Client: Which surface of the target does this nanobody cover?

Consultant: A patch of short helices and loops, along with a neighboring turn between two strands, on a PAS domain S-box-containing protein from Pseudomonas.

Client: The target sequence is: MFNKALKSELMARTAELATYKGLVGALERSMAVVEFSPDGKVLRANENFLSTMGYRADQLAGLSHRDFCTSALAGSAEYREFWNQLRAGQFVSGTFQRVGGQGQHIWLEASYNPVKDENGRVVKVVKYALDVTAKVASEAETRGRLAALDRAMAVIEFDLGGNVLTANDSSRS

The starting nanobody is: QVQLVESGGGLVQAEGSLRLSCLVSGDDISDHHVGWYRQAPGKQREFVARIGFTGVEFYADSVRGRFTISKDNSKKTLYLQMGSLQPEDTAVYYCRLEEGDGYWGQGTQVTVSS

Folding the sequences together gives this model.
């Protein structure tokens, strides 16, 4: 009879665990996921991450987060501070340029989420990411087209204004 | 003033071997992603192999099992050991340090005759 309270508590905690597993599973199906140790070693990655970054699963052993970063970033003080923040338990998010398995550049919109143990110590960092490479490329093209159009419109206005008084003579020099 | 100088190219018979070298001056190769690319006549430059900061090696599917990348940080030299060469491997081979817009060598010609 005294085990009734313990069994009820076990059932409640089991249901809670199943709920958390369901939520995590939904994210795993839709996003690229990779886990790192506090020192930046790859612990695991899901299939979305592997296909996004162009890696095979057998290449994960021995990889470090540095391997996904450009050389400029990996050698920077900003990179060391980034990992110091993660080890301190700070969440980090943003849009990041990364290097794929064949050296290709990939843009990830991502969050880095430290996971703590019962003592409050960071034991891993979970990254959730979306590949936004096509979006970044499209925005750069649109920005370039708008800049070119703006220059063309300024030339047209100068030609029309040149009939009034030439662009203001200063542009000829 | 990073400079990359490839060497070791040449003419080789099919199924033969060559070893390419890339001497880097003006920087340490340990601070960079380093790799090999190639360009055949009339084609775009394509990835061949690279080595990451932790020493993990990456290869194009077309060369996996036949080519081996390595580096010697103390000699500032990147290597590509090419075995079982085929006519399709004929190209100019370039080494690269990934930094800014990238640093490229001048290339070394590899020609594989049948």

Consultant: Numbering is sequential along each chain, with no antibody scheme. The structures and every effect on binding are computed, not measured. Each trial starts from the parent, the best design so far.

Client: Does Phe53→Leu weaken or strengthen association with the target?

Consultant: It is predicted to strengthen it greatly, so this becomes the parent. In CDR2, phenylalanine lies against target Arg66, Ser71 and Ala74, its backbone hydrogen-bonded to Asp67. Leucine keeps only the Ser71 contact, while binder Arg96 gains a hydrogen bond to target Gly103. The smaller side chain may let the binder settle more favorably.

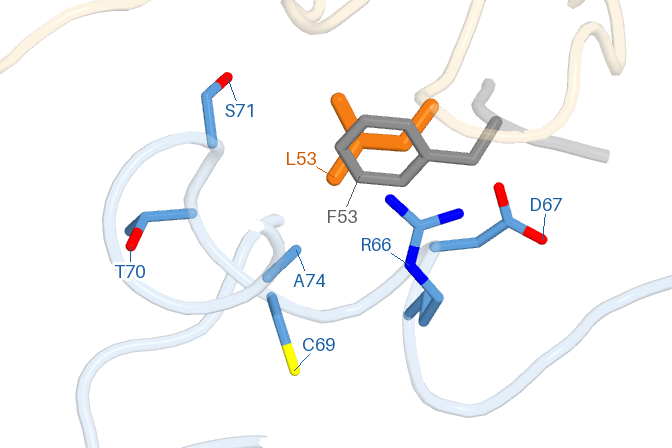
Phe53→Leu beside target Arg66, Asp67, Ser71 and Ala74, with the old side chain gray, the new one orange and target residues blue. Throughout, dashed lines are the polar contacts of just the one model drawn; only those that persist from model to model count as bonds in the text.

Client: After Tyr59→Leu/Glu98→Asn, how well does it bind?

Consultant: About as well as before, by prediction, so the parent stays. Binder position 59 only grazes target Arg56 either way. In CDR3, Asn98 trades hydrogen bonds with target Ser71 and His105 for one to Gly103. Its loop neighbors pick up both lost partners, which may compensate.

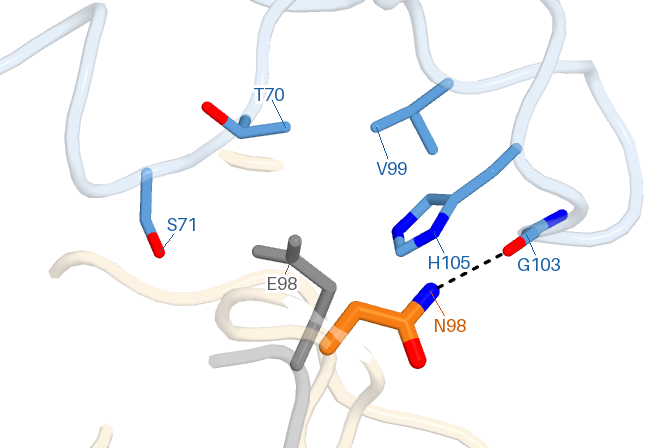
Glu98→Asn near target Ser71, Gly103 and His105.

Client: What does Arg50→Asn do to affinity?

Consultant: It lowers predicted affinity sharply. This CDR2 arginine hydrogen-bonds to target Tyr55 and the backbone of target Gly100 and Gly101, in the turn. Asparagine is probably too short to do that, though the variant cannot be placed reliably on the target.

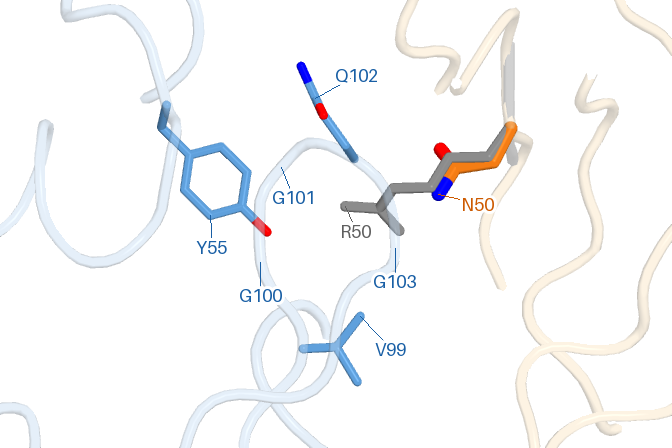
Arg50→Asn overlaid on the parent's pose, near target Tyr55, Gly100 and Gly101.

Client: Thr54→Ser/Phe58→Leu/Glu99→Tyr/Gly100→Asn: keep or toss?

Consultant: Keep; modelled binding improves, and all four enter the parent. In CDR2, Ser54 preserves the hydrogen bonds to target Asp67, and Leu58 stays against target Tyr55 while exchanging Leu63 for Gln59 and Gly101. In CDR3, Tyr99 gains contact with target Ala72, and the Asn100 backbone bonds to target His105. Binder Leu53 also shifts from target Ser71 to Arg66 and Asp67. This trial alone cannot apportion the credit.

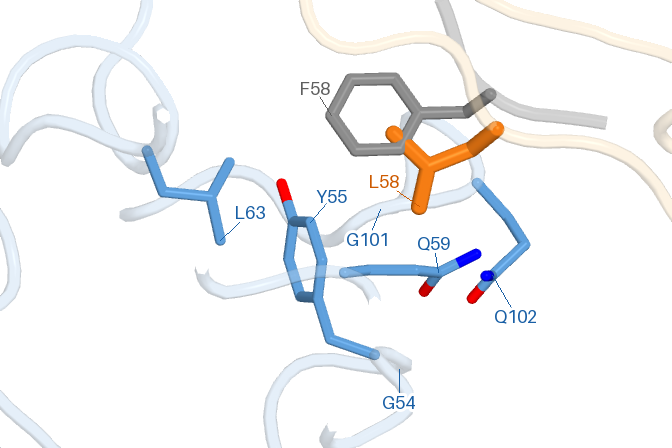
Phe58→Leu beside target Tyr55, Gln59, Leu63 and Gly101.

Client: Would I regret ordering Gly52→Gln/Val56→Trp/Leu58→Phe/Tyr99→Lys?

Consultant: Probably; predicted binding is far worse. The enlarged CDR2 residues all find contacts, including a hydrogen bond from Gln52 to target Tyr55. But binder His33 and Leu53 lose their backbone bonds to target Ser71 and Asp67, and Lys99 hardly reaches target Ala72. The added bulk may unseat the loops.

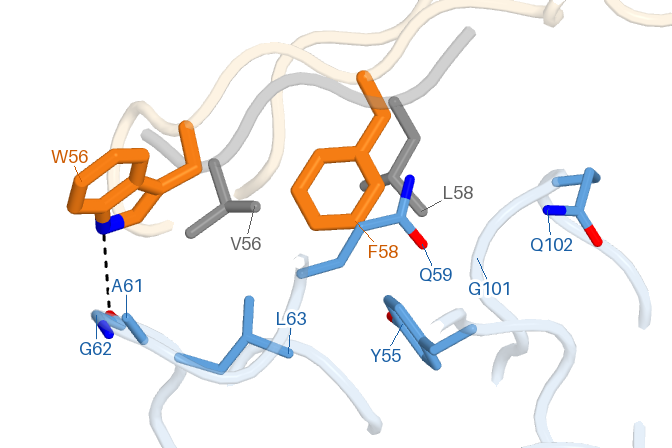
Leu58→Phe/Val56→Trp near target Tyr55, Gln59, Gly62 and Leu63.

Client: Does Asn100→Asp weaken or strengthen the association?

Consultant: Neither, in the prediction, so asparagine stays. Both residues bond to target His105 through their backbone, which may explain why the added charge matters little.

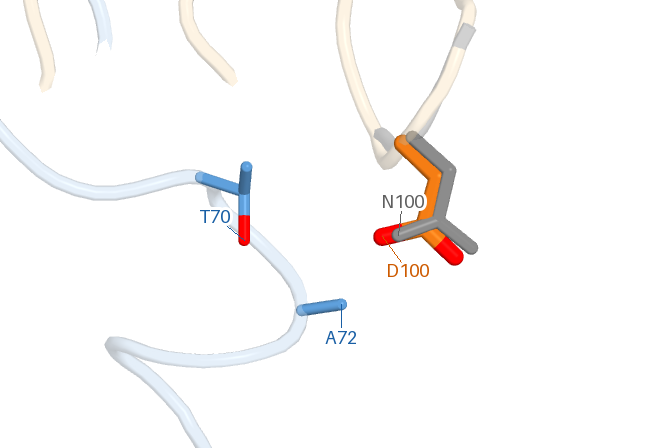
Asn100→Asp near target Thr70 and Ala72.

Client: How well does it bind after Ser54→Tyr/Glu98→His?

Consultant: It is expected to bind far less well. In the parent, Ser54 hydrogen-bonds to target Asp67, and the Glu98 backbone to target Ser71. A tyrosine ring may not fit where serine does, but the variant has no dependable pose, and either replacement could be responsible.

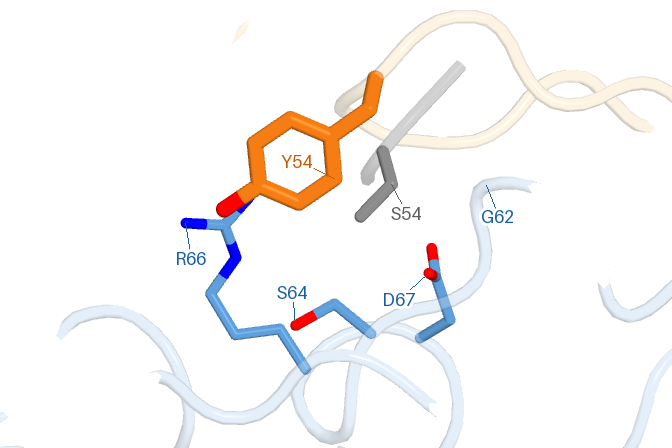
Ser54→Tyr overlaid on the parent's pose, near target Gly62, Arg66 and Asp67.

Client: What does Tyr99→Ile/Asp101→Gln do to affinity?

Consultant: Nothing meaningful; computed affinity holds steady, and the parent stays. Ile99 only brushes target Ala72, where tyrosine rests, and Gln101 loses a marginal contact with target His105. These CDR3 side chains appear to contribute little.

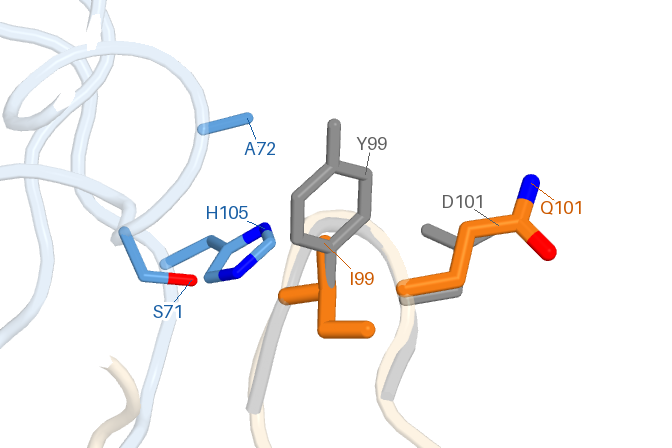
Tyr99→Ile/Asp101→Gln near target Ser71, Ala72 and His105.

Client: Keep or toss Arg50→Gln/Ser54→Asn?

Consultant: Toss; predicted binding worsens greatly. Asn54 keeps the bonds to target Asp67 and adds others to Ser64 and Arg66. Gln50, however, scarcely reaches the turn, losing arginine's bond to target Gly100 and its packing against Gln102 and Gly103. Given Arg50→Asn, the missing arginine is the likelier cause.

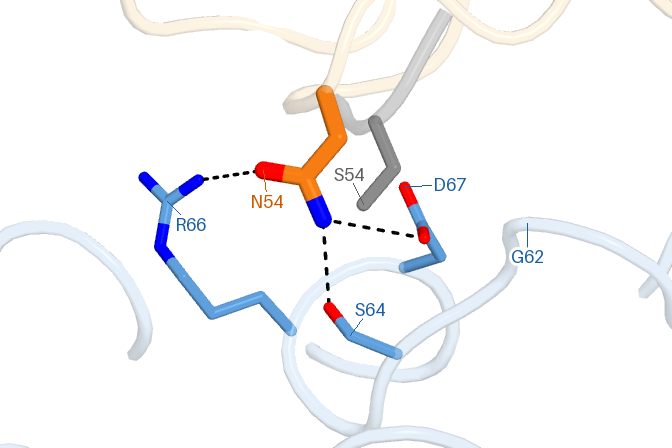
Ser54→Asn beside target Ser64, Arg66 and Asp67.

Client: Is Val56→Trp alone something I'd regret ordering?

Consultant: Probably; modelled binding falls steeply. Valine sits against target Gly62 and Leu63. Tryptophan keeps both and adds Gln59, while binder Asp61 gains a salt bridge to target Arg56. These contacts don't explain the loss, though the ring may be too bulky to seat well.

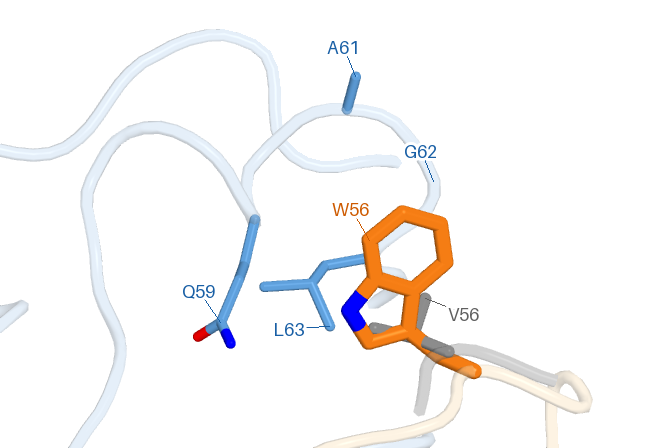
Val56→Trp beside target Gln59, Gly62 and Leu63.

Client: Does Asp31→Ala/Leu53→Phe/Ser54→Glu/Val56→Ala weaken or strengthen the association?

Consultant: It greatly weakens the predicted association. Glu54 swaps the hydrogen bonds to target Asp67 for a salt bridge with Arg66, and may be repelled by that nearby aspartate. Ala56 loses target Gly62, Phe53 restores the ring disfavored earlier, and CDR1 position 31 remains peripheral. Several replacements could share the blame.

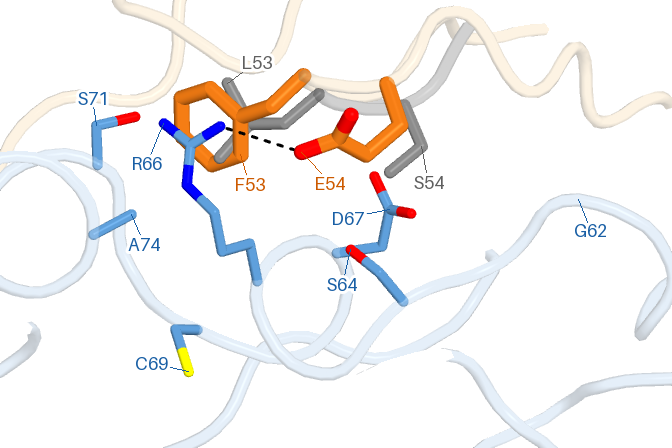
Leu53→Phe/Ser54→Glu near target Arg66, Asp67, Ser71 and Ala74.

Client: After Arg50→Phe/Arg96→Asn/Tyr99→His/Asp101→His, how well does it bind?

Consultant: Far less well, by prediction. The arginines' hydrogen bonds to the backbone of target Gly100 and Gly103 disappear. Both histidines reach target Gly103, and one also bonds to His105, but they apparently cannot substitute for long donors suited to backbone carbonyls.

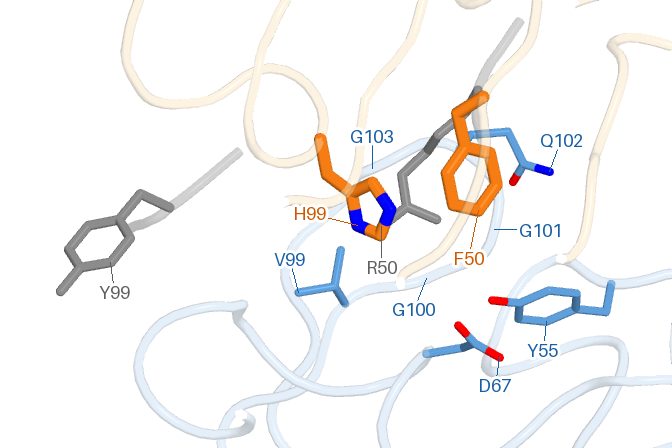
Arg50→Phe/Tyr99→His near target Val99, Gly100, Gly101 and Gly103.

Client: What does Arg50→Tyr/Gly52→Tyr/Ser54→Ala/Tyr99→Phe do to affinity?

Consultant: It lowers expected affinity a great deal. No reliable pose emerges, so I can only infer why: the side chains that bond to target Gly100 and Asp67 are gone, and a large ring replaces the glycine beside Asp67.

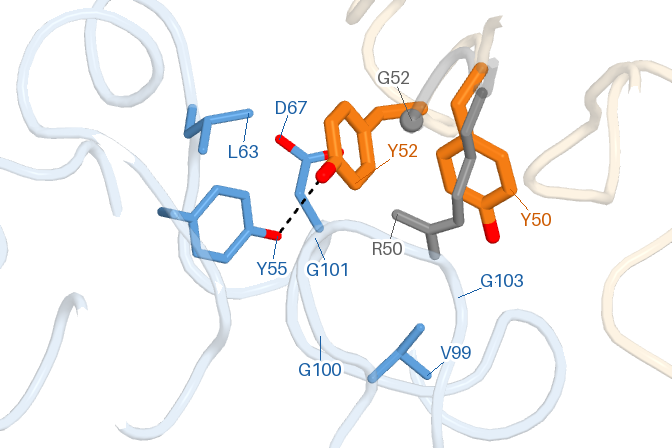
Arg50→Tyr/Gly52→Tyr overlaid on the parent's pose, near target Tyr55, Asp67 and Gly100.

Client: Leu58→Phe by itself: keep or toss?

Consultant: Toss; computed binding worsens. Both side chains meet target Tyr55, Gln59 and Gly101, but with phenylalanine, binder Arg96 and Asn100 lose their bonds to target Gly103 and His105. The rigid ring may shift the binder enough to disturb CDR3, which suggests leucine contributes to the earlier four-replacement gain.

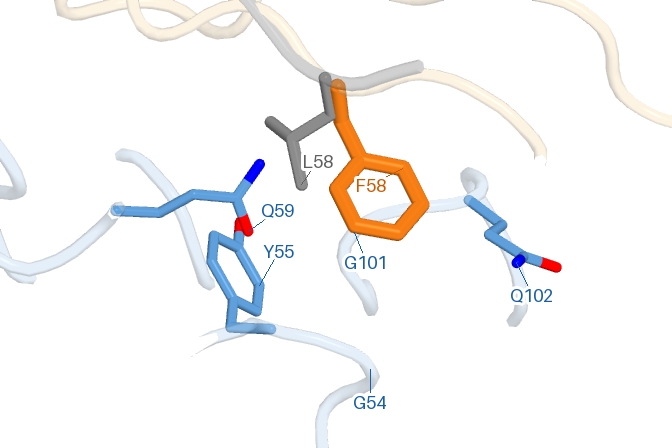
Leu58→Phe beside target Tyr55, Gln59 and Gly101.

Client: Would I regret ordering Leu53→Gly?

Consultant: Probably; binding is predicted to be much worse. Glycine keeps the backbone bond to target Asp67 but has no side chain to lay against Arg66, and binder Asn100 loses target His105. With phenylalanine also disfavored, this position seems to want intermediate bulk.

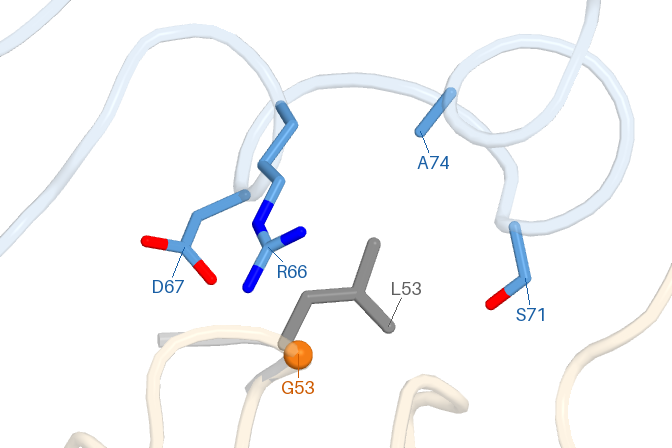
Leu53→Gly beside target Arg66 and Asp67.

Client: Does His32→Asn/Gly52→Val weaken or strengthen the association?

Consultant: It strengthens the modelled association, and both replacements are kept. Asn32 in CDR1 settles against target Ser71, and Val52 in CDR2 against target Asp67, where their predecessors make only glancing contact. Binder Ser54 also gains a bond to the backbone of target Gly62. A closer fit is plausible, but neither replacement is tested alone.

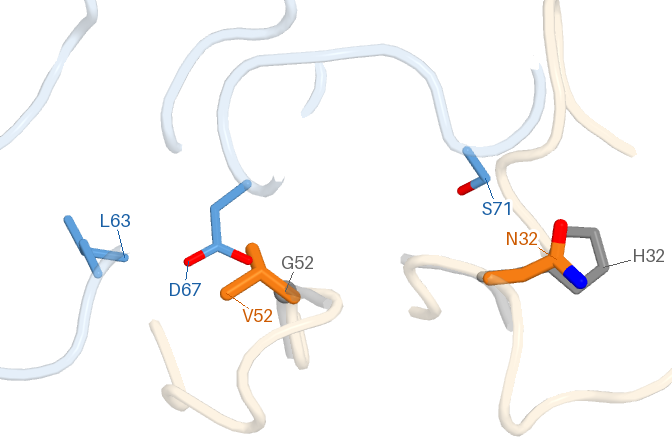
Gly52→Val/His32→Asn near target Leu63, Asp67 and Ser71.

Client: Which design is best overall?

Consultant: The one carrying His32→Asn/Gly52→Val/Phe53→Leu/Thr54→Ser/Phe58→Leu/Glu99→Tyr/Gly100→Asn. It is predicted to bind far better than the start, with a confidently modelled interface.

Its sequence is: QVQLVESGGGLVQAEGSLRLSCLVSGDDISDNHVGWYRQAPGKQREFVARIVLSGVELYADSVRGRFTISKDNSKKTLYLQMGSLQPEDTAVYYCRLEYNDGYWGQGTQVTVSS

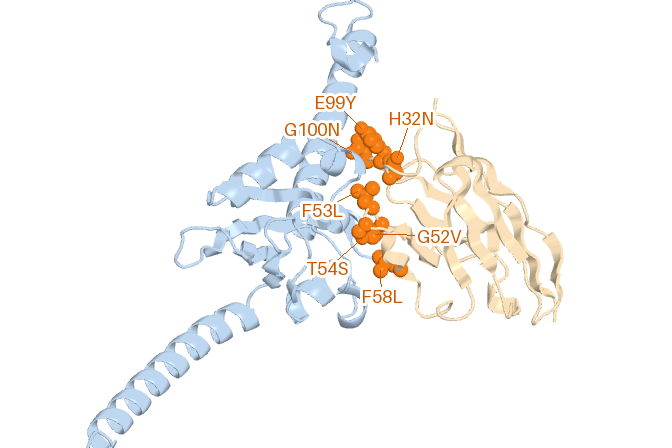
The final complex, with the target pale blue, the binder pale orange and side chains that differ from the start as orange spheres.

Client: So what does this target want from a binder?

Consultant: The predictions favor long hydrogen-bond donors facing the backbone of the target's Gly100 to Gly103 turn. Every variant lacking binder Arg50 fares far worse, and Arg96 bonds to the same turn. Around target Asp67, they favor a small hydroxyl, as in Ser54, with Val52 alongside. Binder His33, never replaced, also contacts target Asp67, Cys69 and Ser71, with Asn32 next to it.

For packing, they favor moderate aliphatic side chains on the binder: Leu53 against target Arg66, Val56 against Gly62 and Leu63, and Leu58 against Tyr55, Gln59 and Gly101. Binder positions 99 to 101 appear more tolerant. The predictions argue against phenylalanine at binder 53 or 58, tryptophan at 56 and glycine at 53. They also caution against trusting an added contact by itself, since the salt bridge from binder Asp61 to target Arg56 appears in the best design and in several far poorer ones.